User: The target is a DUF1573 domain-containing protein from Bacteroidota, and the binder is an antibody Fv.

Target: MKTFITSSILLLCLFAMRNLSAQEITFETQKINYGTITQGDNGERYFSFTNTGDVPLIIQNAQKSCGCTVPTWPKEPILPGEKSKIKVKYDTNRLGNFTKYVTITSNDPKNPNIRLNITGVVEQEAAATPAKEAAIFKQEK

Starting Fv: VH: QVQLVQSGAEVKKPGASVKVSCKAFGYDSTDAAIHWVRQAPGQGLEWVGWINPDNGITRYAQKFQGRVTMTRDTSISTAYMELSRLRSDDTAVYYCARQEFGRREPKFSWGQGTMVTVSS VL: DIQMTQSPSSVSASVGDRVTIACQASQYVSYFLNWYQQRPGKAPQLLIYAASNLDSGVPSRFSGSGSGTDFTLTINSLQPEDFATYYCQQVYVVPVTFGGGTKLEIK

This is the structural model for those sequences.
């Protein structure tokens, strides 16, 4: 009697564990390196993802690591199999190396928080001295 | 407008495999899913699975898991469904259907269907 | 899995009649519900998407309504070409599921 009931509960638990993935957010990449860019260059990059789960995926929030990084995300549900993207805009007027992230919160029960990383180097526009500029023009002719 | 053209009818014996193709014509966006749906004679519609043709990710209905494989060849805009270990109750018309994703208006475009007959 | 229940399973009607077909989802599907017309030997043809939007080229005598779990297809003045089988389809969750169909027959 009790042994049979215990075996039935174990079978139900094993079956329930097989059906754990309801929503699943799958990014093509979670890291983007801007490389070396010039001050004022286009700071927008996109993180593409797919809902690889069986129910609608909802992006609940995108929390930036600093004011220099502005995320934009879809507010509507992402259906099973649908691709979408997170836009991240870095302030490329800020010179120097950067390593920043955006934390994406979703209703994916396995990965409710995913960190998207951006890196790069922003360099100042080259300024030429008058003598150096004159020499460059002469050589190009 | 997208048109879907499927491969021709197939007659198979129990235990064999069948591979049905679905070729898309027109401008094809990678933001779409290809569904496979079957209909047994005189019966309703039954979802088999889907494939995202951009990245090859698949999902199969539990009933077909382990017997169905969905693939694609993006160079010729063609999706495939292969069903193995065929049984007589797999006799059906197999449709492909392309779901275009957009904001909230996912439209479906259907192929003409492929009759698969499984008989001894 | 979301079960889609259509009613009635069949209906007899005359040209000019108004027909209403119901579709009930066993769980919430928002407005991610499509309606199809299927003639014998043909693929399903989309009529209504997202519960209430007519597909391109569909006559205005067709209309859809509802959201959540309860949906309705209405045909307001039956024409001879409307005698077919009608299916609802939810596309909110996987597996995608269909209603059992409603066969509309000439009286």
């Amino acid at each position: 009697m009790k042994t049979f009931i215990t075996s039935s509960i174990l079978l139900l638990c094993l079956f329930a564990m097989r059906n754990l993935s309801a929503q699943e957010i799958t990014f093509e990449t979670q890291k983007i390196n801007y490389g070396t860019i010039t001050q004022g260059d286009n700071g927008e990059r996109y993180f593409s993802f797919t809902n690889t789960g069986d129910v609608p995926l909802i992006i609940q929030n995108a929390q930036k690591s600093c004011g220099c990084t502005v995320p934009t995300w879809p507010k509507e549900p992402i259906l099973p199999g649908e691709k979408s993207k997170i836009k991240v805009k870095y302030d490329t007027n800020r010179l120097g190396n950067f390593t920043k992230y955006v934390t994406i919160t979703s209703n994916d029960p396995k990965n409710p928080n995913i960190r998207l990383n951006i890196t790069g180097v922003v360099e100042q526009e080259a300024a030429a001295t008058p003598a150096k500029e004159a020499a460059i023009f002469k050589q190009e002719k | 407008q997208v048109q879907l053209v499927q491969s021709g009818a197939e007659v198979k014996k129990p235990g064999a495999s069948v591979k049905v193709s679905c070729k898309a014509f027109g401008y094809d966006s990678t933001d779409a899913a290809i569904h496979w749906v079957r209909q047994a004679p005189g019966q309703g519609l039954e979802w088999v699975g889907w494939i995202n043709p951009d990245n090859g990710i698949t999902r199969y209905a539990q009933k077909f898991q382990g017997r169905v494989t969905m693939t694609r060849d993006t160079s010729i805009s063609t999706a495939y469904m292969e069903l193995s270990r065929l049984r007589s109750d797999d006799t059906a018309v197999y449709y492909c259907a392309r779901q275009e994703f957009g904001r909230r208006e996912p439209k479906f475009s259907w192929g003409q269907g492929t009759m698969v007959t499984v008989s001894s | 899995d979301i079960q889609m229940t259509q009613s009635p399973s069949s209906v007899s009607a005359s040209v000019g009649d108004r027909v209403t077909i119901a579709c009930q989802a066993s769980q919430y599907v928002s407005y991610f519900l499509n309606w199809y017309q299927q003639r014998p030997g043909k693929a399903p043809q989309l009529l209504i998407y997202a519960a209430s939007n007519l597909d391109s080229g569909v006559p205005s005598r067709f209309s859809g309504s509802g959201s959540g779990t309860d949906f309705t297809l209405t045909i307001n003045s039956l024409q001879p070409e409307d005698f077919a089988t009608y299916y609802c389809q939810q596309v909110y969750v996987v597996p995608v599921t269909f209603g059992g169909g409603t066969k509309l027959e000439i009286k």

Where is the site?

Reply: It centers on two stretches of strand and loop, T50 to P56 and E76 to K83, which mix charged and nonpolar side chains. Target residues have no prefix, while H: and L: mark the antibody's heavy and light chains, each numbered sequentially. Every structure and outcome here is a computed prediction, not a laboratory measurement.

User: H:R103, in CDR-H3, only grazes E76. What does H:R103S do?

Reply: Predicted affinity is about level, so the parent sequence, meaning the best design so far, stays. The variant cannot be placed reliably, leaving the serine's contacts unknown.

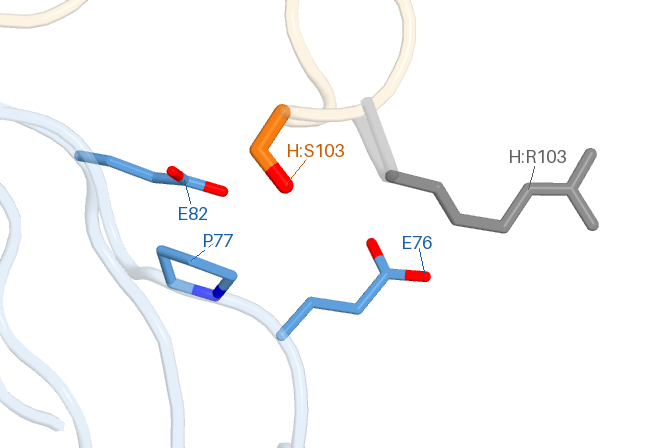
H:R103S is overlaid on the parent's pose, with the old side chain gray, the new one orange, and target E76, P77 and E82 blue. Here and below, any dashes link polar atoms that lie close in one sampled model; the text follows the consensus of the predictions, so the two can differ.

User: L:V91, in CDR-L3, just brushes L79. What about L:V91F?

Reply: The score is essentially unchanged, and the edit is not kept. Phenylalanine rests against L79, but H:R104 loses its packing on E76 and H:D31 comes near the like-charged E82, so gains and costs may cancel.

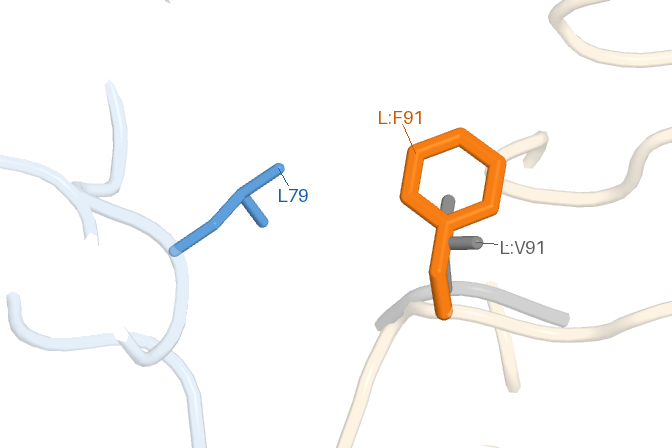
L:V91F is shown beside target L79.

User: H:D31 lightly touches K83, and L:V93 lies against V55. H:R59, in CDR-H2, forms salt bridges with E24 and D54 and hydrogen-bonds to the T52 backbone. How does H:D31Y/H:R59S/L:V93I fare?

Reply: It is predicted to impair binding and is set aside. No dependable structure emerges. Serine lacks arginine's charge and reach, a plausible cause, but the three edits are not separated.

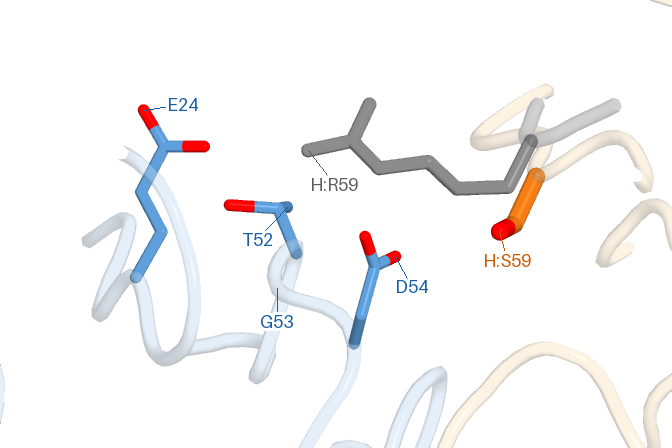
H:R59S is overlaid on the parent's pose near target E24, T52 and D54.

User: L:V94 makes a backbone-to-backbone hydrogen bond with D54 and nestles against D54 and P80. What happens with L:V94K?

Reply: Predicted affinity falls, so valine stays. The variant's placement is uncertain. Although D54 is acidic, a long, charged lysine may fit this spot less well than a compact nonpolar group.

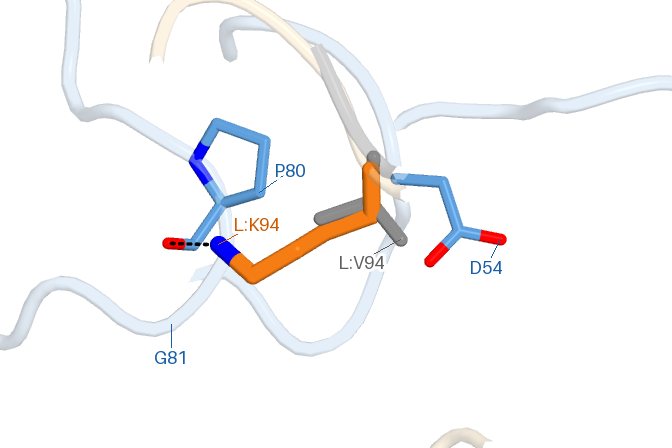
L:V94K appears with target D54, P80 and G81.

User: And L:V93A, at the valine that leans on V55?

Reply: The modelled interaction gets stronger, and this becomes the parent sequence. Alanine only skims D54 and V55, while H:D31 now packs against K83. Less bulk here may let the Fv settle differently on the target.

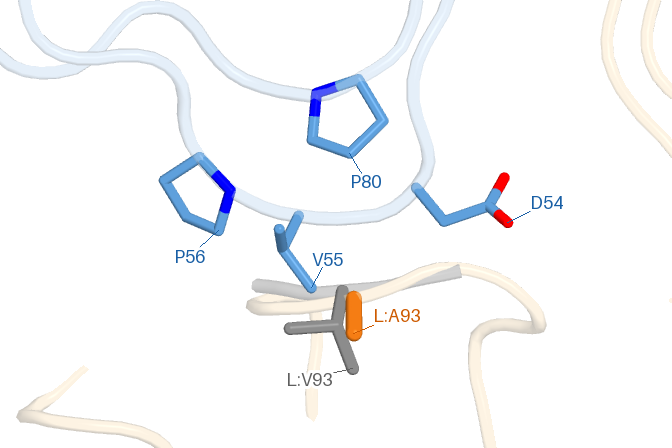
L:V93A is shown among target D54, V55, P56 and P80.

User: In this parent, H:I57 of CDR-H2 rests on T50 and T52. What does H:I57L change?

Reply: The two are comparable by the score, so the parent sequence stands. Leucine packs against T50 alone, and its similar size and nonpolar character probably make it an adequate substitute.

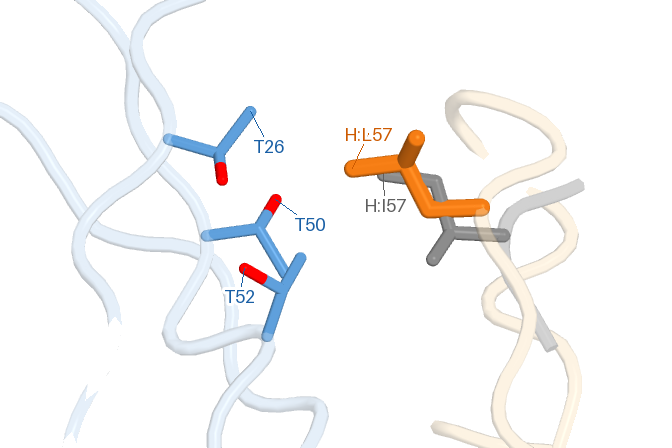
H:I57L appears with target T26, T50 and T52.

User: What about L:V94Y, where valine holds the D54 backbone and touches P80?

Reply: Predicted affinity falls sharply, and the edit is dropped. There is no trustworthy pose to inspect. Like lysine, tyrosine may be too large to fit while the two backbones stay close enough to bond.

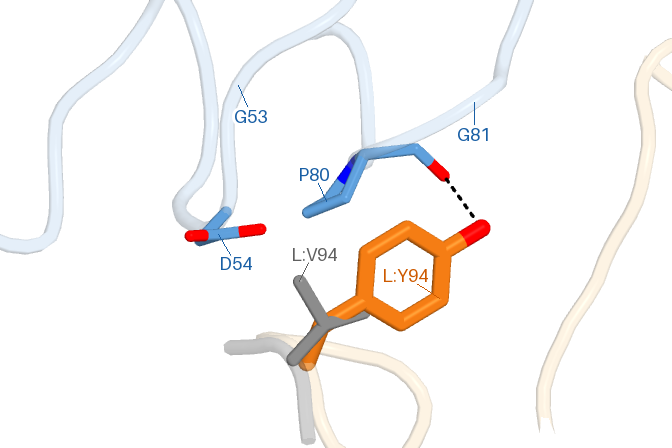
L:V94Y is shown near target D54, P80 and G81.

User: H:R103 has no consistent target contact in the current parent. How does H:R103S do with L:V93A present?

Reply: It is far superior by the score and becomes the parent sequence. Serine hydrogen-bonds to the P77 backbone and sits against P77 and L79, suggesting that a short polar side chain can tuck in where arginine cannot. The same edit makes little difference in the starting Fv, so its benefit appears to depend on L:V93A, for reasons the contacts do not reveal.

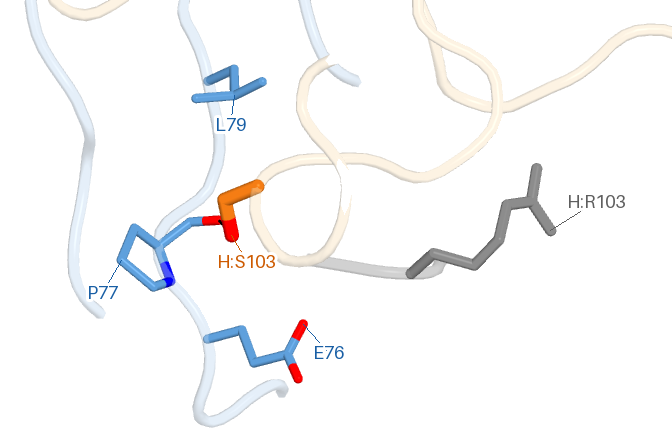
H:R103S is shown with target E76, P77 and L79, the earlier binder overlaid on the new pose.

User: L:V91 still has only slight contact with L79. What does L:V91I give?

Reply: The modelled interaction gets weaker, and the variant is set aside. Isoleucine also just grazes L79, while H:Q99 gains packing on E82 and L:Y92 loses it on V55. These shifts do not clearly explain the decline.

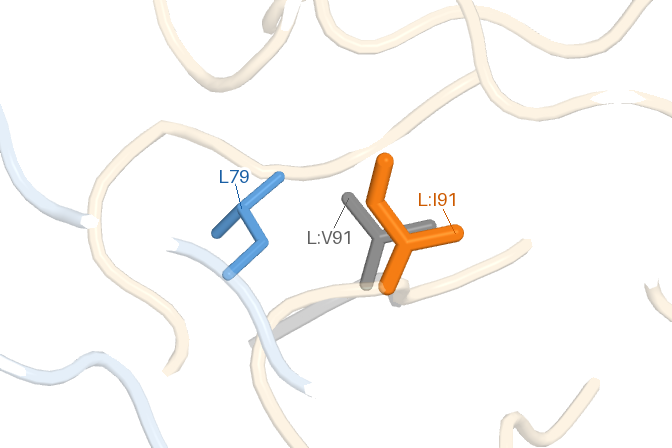
L:V91I appears beside target L79.

User: H:A33, in CDR-H1, sits against G81. What about H:A33G?

Reply: It is predicted to impair binding greatly and is not kept. Its pose is unresolved. Glycine removes the methyl group covering G81 and makes the backbone more flexible, and either effect could matter.

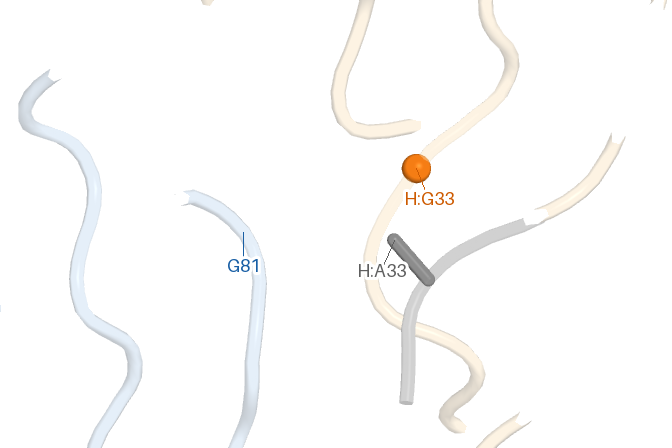
H:A33G is shown next to target G81.

User: H:A33L/H:I57L/L:V91I changes the alanine on G81, the isoleucine on T50 and T52, and the valine grazing L79. What is the result?

Reply: Predicted affinity rises, and all three edits enter the parent sequence. H:L33 covers G81, H:L57 rests on T52, and H:I57's former packing on T50 is gone, while L:I91 brushes L79 and P80. H:Q99 gains a hydrogen bond to E82 and H:F101 gains packing on E82 and K83, as H:D31 gives up its backbone bond and packing with K83.

Singly, H:I57L is neutral in an earlier parent and L:V91I is unfavorable. Fuller coverage of G81 is therefore a tempting explanation, but H:A33L is never tested alone, so the gain belongs to the combination.

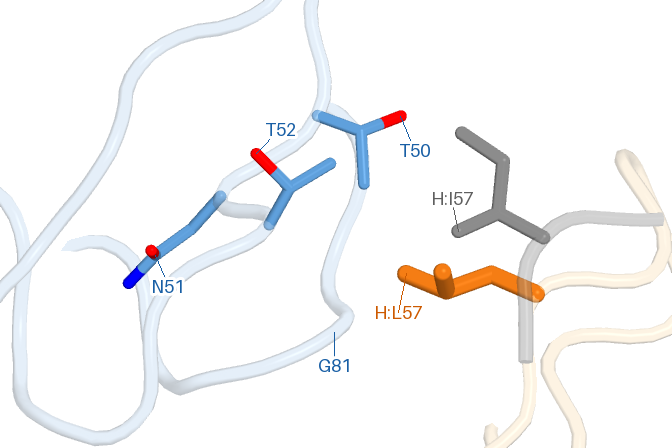
H:I57L is shown with target T50, N51, T52 and G81.

User: L:F32, in CDR-L1, lies on P77 and L79. L:I91 skims L79 and P80, and L:A93 skims D54 and V55. How does L:F32Y/L:I91D/L:A93S compare?

Reply: It is far inferior by the score, so the parent sequence stays. The edited positions keep their contacts, but CDR-H3 changes: H:Q99 and H:G102 lose their hydrogen bonds to E82, and H:F101 trades K83 for L79. Placing aspartate's charge beside nonpolar L79 and P80 may be costly, though no single edit can be blamed.

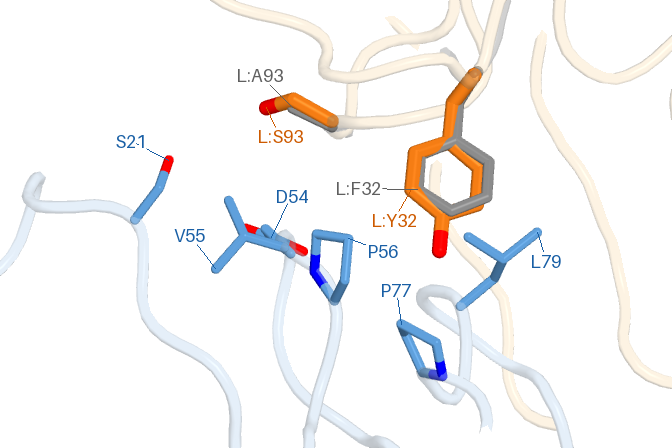
L:F32Y and L:A93S appear with target D54, V55, P77 and L79.

User: H:L57 contacts T52, L:Y92 lies across V55 and P56, and L:V94 meets D54 and P80. What about H:L57F/L:Y92R/L:V94E?

Reply: The modelled interaction gets much weaker, and the variant is discarded. It has no reliable placement. Glutamate would put negative charge next to D54, and the other replacements of L:V94 also fare poorly, but losing the tyrosine or enlarging H:L57 could contribute.

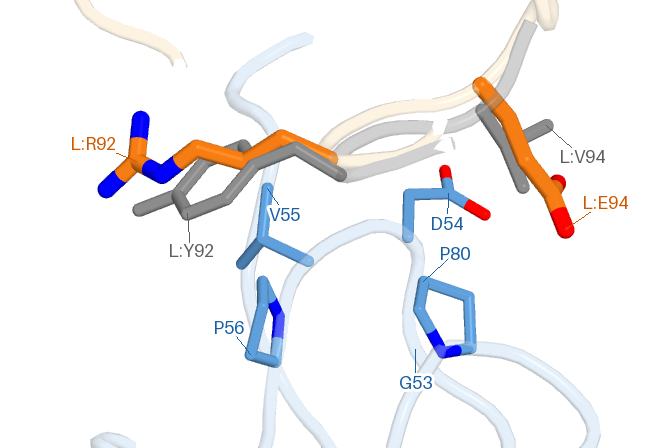
L:Y92R and L:V94E are overlaid on the parent's pose near target D54, V55, P56 and P80.

User: H:F101 presses on E82 and K83, L:Y92 covers V55 and P56, and L:A93 hardly reaches D54 and V55. What does H:F101N/L:Y92A/L:A93K do?

Reply: Predicted affinity holds about steady, and the parent sequence is retained. H:N101 stays against E82 and hydrogen-bonds to the K83 backbone. L:A92 makes only glancing contacts, while L:K93 packs against S21 and V55, and H:L33 reaches E82. The new contacts may offset the loss of the aromatic rings.

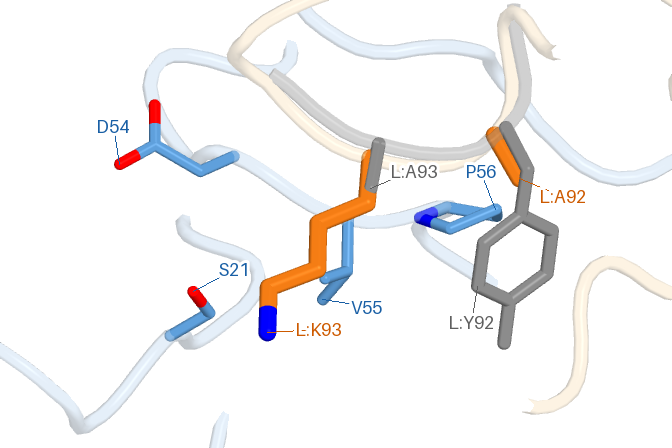
L:Y92A and L:A93K are shown with target S21, D54, V55 and P56.

User: How about H:L57D, at the leucine resting on T52?

Reply: It is inferior by the score, so leucine stays. Aspartate finds no lasting contact, and its CDR-H2 neighbors lose some too: H:N52 its hydrogen bond to the G81 backbone, H:N55 its bond to T50, and H:D54 its packing on K83. A nonpolar side chain here probably helps seat the whole loop.

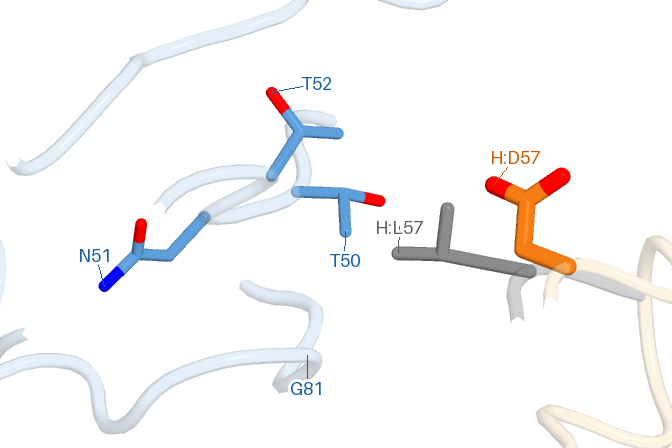
H:L57D appears with target T50, N51, T52 and G81.

User: H:Q99, in CDR-H3, hydrogen-bonds to E82. What happens with H:Q99I?

Reply: Predicted affinity falls steeply, and the edit is rejected. Isoleucine's side chain cannot make that bond and has no stable target contact. The bonds from H:G102 to E82 and from H:S103 to P77 also disappear, and H:F101 shifts from K83 to L79. Glutamine likely helps hold CDR-H3 in position.

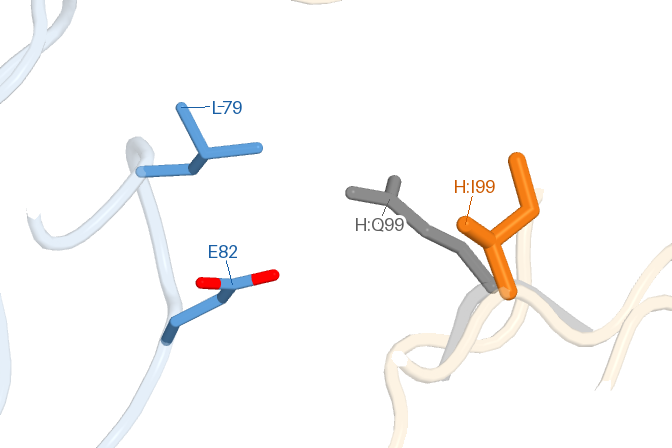
H:Q99I is shown with target L79 and E82.

User: Which design is best overall?

Reply: The one carrying H:A33L/H:I57L/H:R103S/L:V91I/L:V93A. It is far superior to the starting Fv by the score, and its interface is predicted with confidence.

Its sequence: VH: QVQLVQSGAEVKKPGASVKVSCKAFGYDSTDALIHWVRQAPGQGLEWVGWINPDNGLTRYAQKFQGRVTMTRDTSISTAYMELSRLRSDDTAVYYCARQEFGSREPKFSWGQGTMVTVSS VL: DIQMTQSPSSVSASVGDRVTIACQASQYVSYFLNWYQQRPGKAPQLLIYAASNLDSGVPSRFSGSGSGTDFTLTINSLQPEDFATYYCQQIYAVPVTFGGGTKLEIK

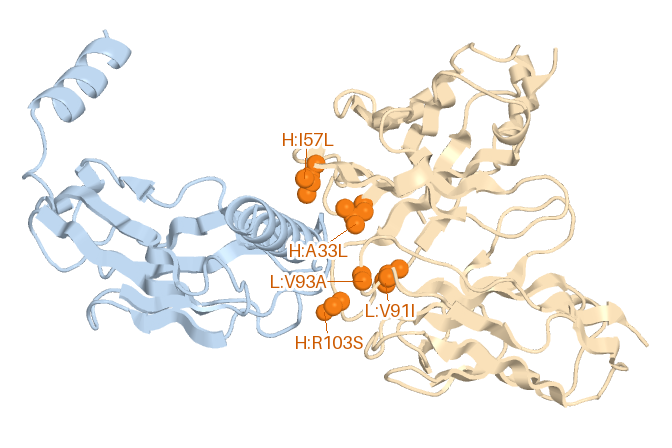
The whole final complex has the target in pale blue and the binder in pale orange, with side chains that differ from the start as orange spheres.

User: What does this target want from a binder?

Reply: The predictions favor nonpolar cover over P77, L79, P80 and G81, supplied by L:F32, L:V94, H:W50 and H:L33, with polar partners around it. In CDR-H3, they favor H:Q99 and the H:G102 backbone bonding to E82, and a small H:S103 bonding to the P77 backbone, at least once L:V93 is trimmed to alanine. In CDR-H2, they favor leucine or isoleucine at H:57, beside the hydrogen bonds of H:N52 and H:N55. Opposite charges pair H:R59 with D54, H:R104 with E76 and H:D54 with K83, though none of these pairs is tested alone.

H:101, L:92 and L:93 tolerate a joint change, and the effect of isoleucine at L:91 is unclear in combination. The predictions argue against large or charged replacements for L:V94, glycine at H:33, aspartate at H:57 and a nonpolar isoleucine at H:99. Less certainly, since the evidence comes from combined edits, they also disfavor removing H:R59 or putting an acid at L:91.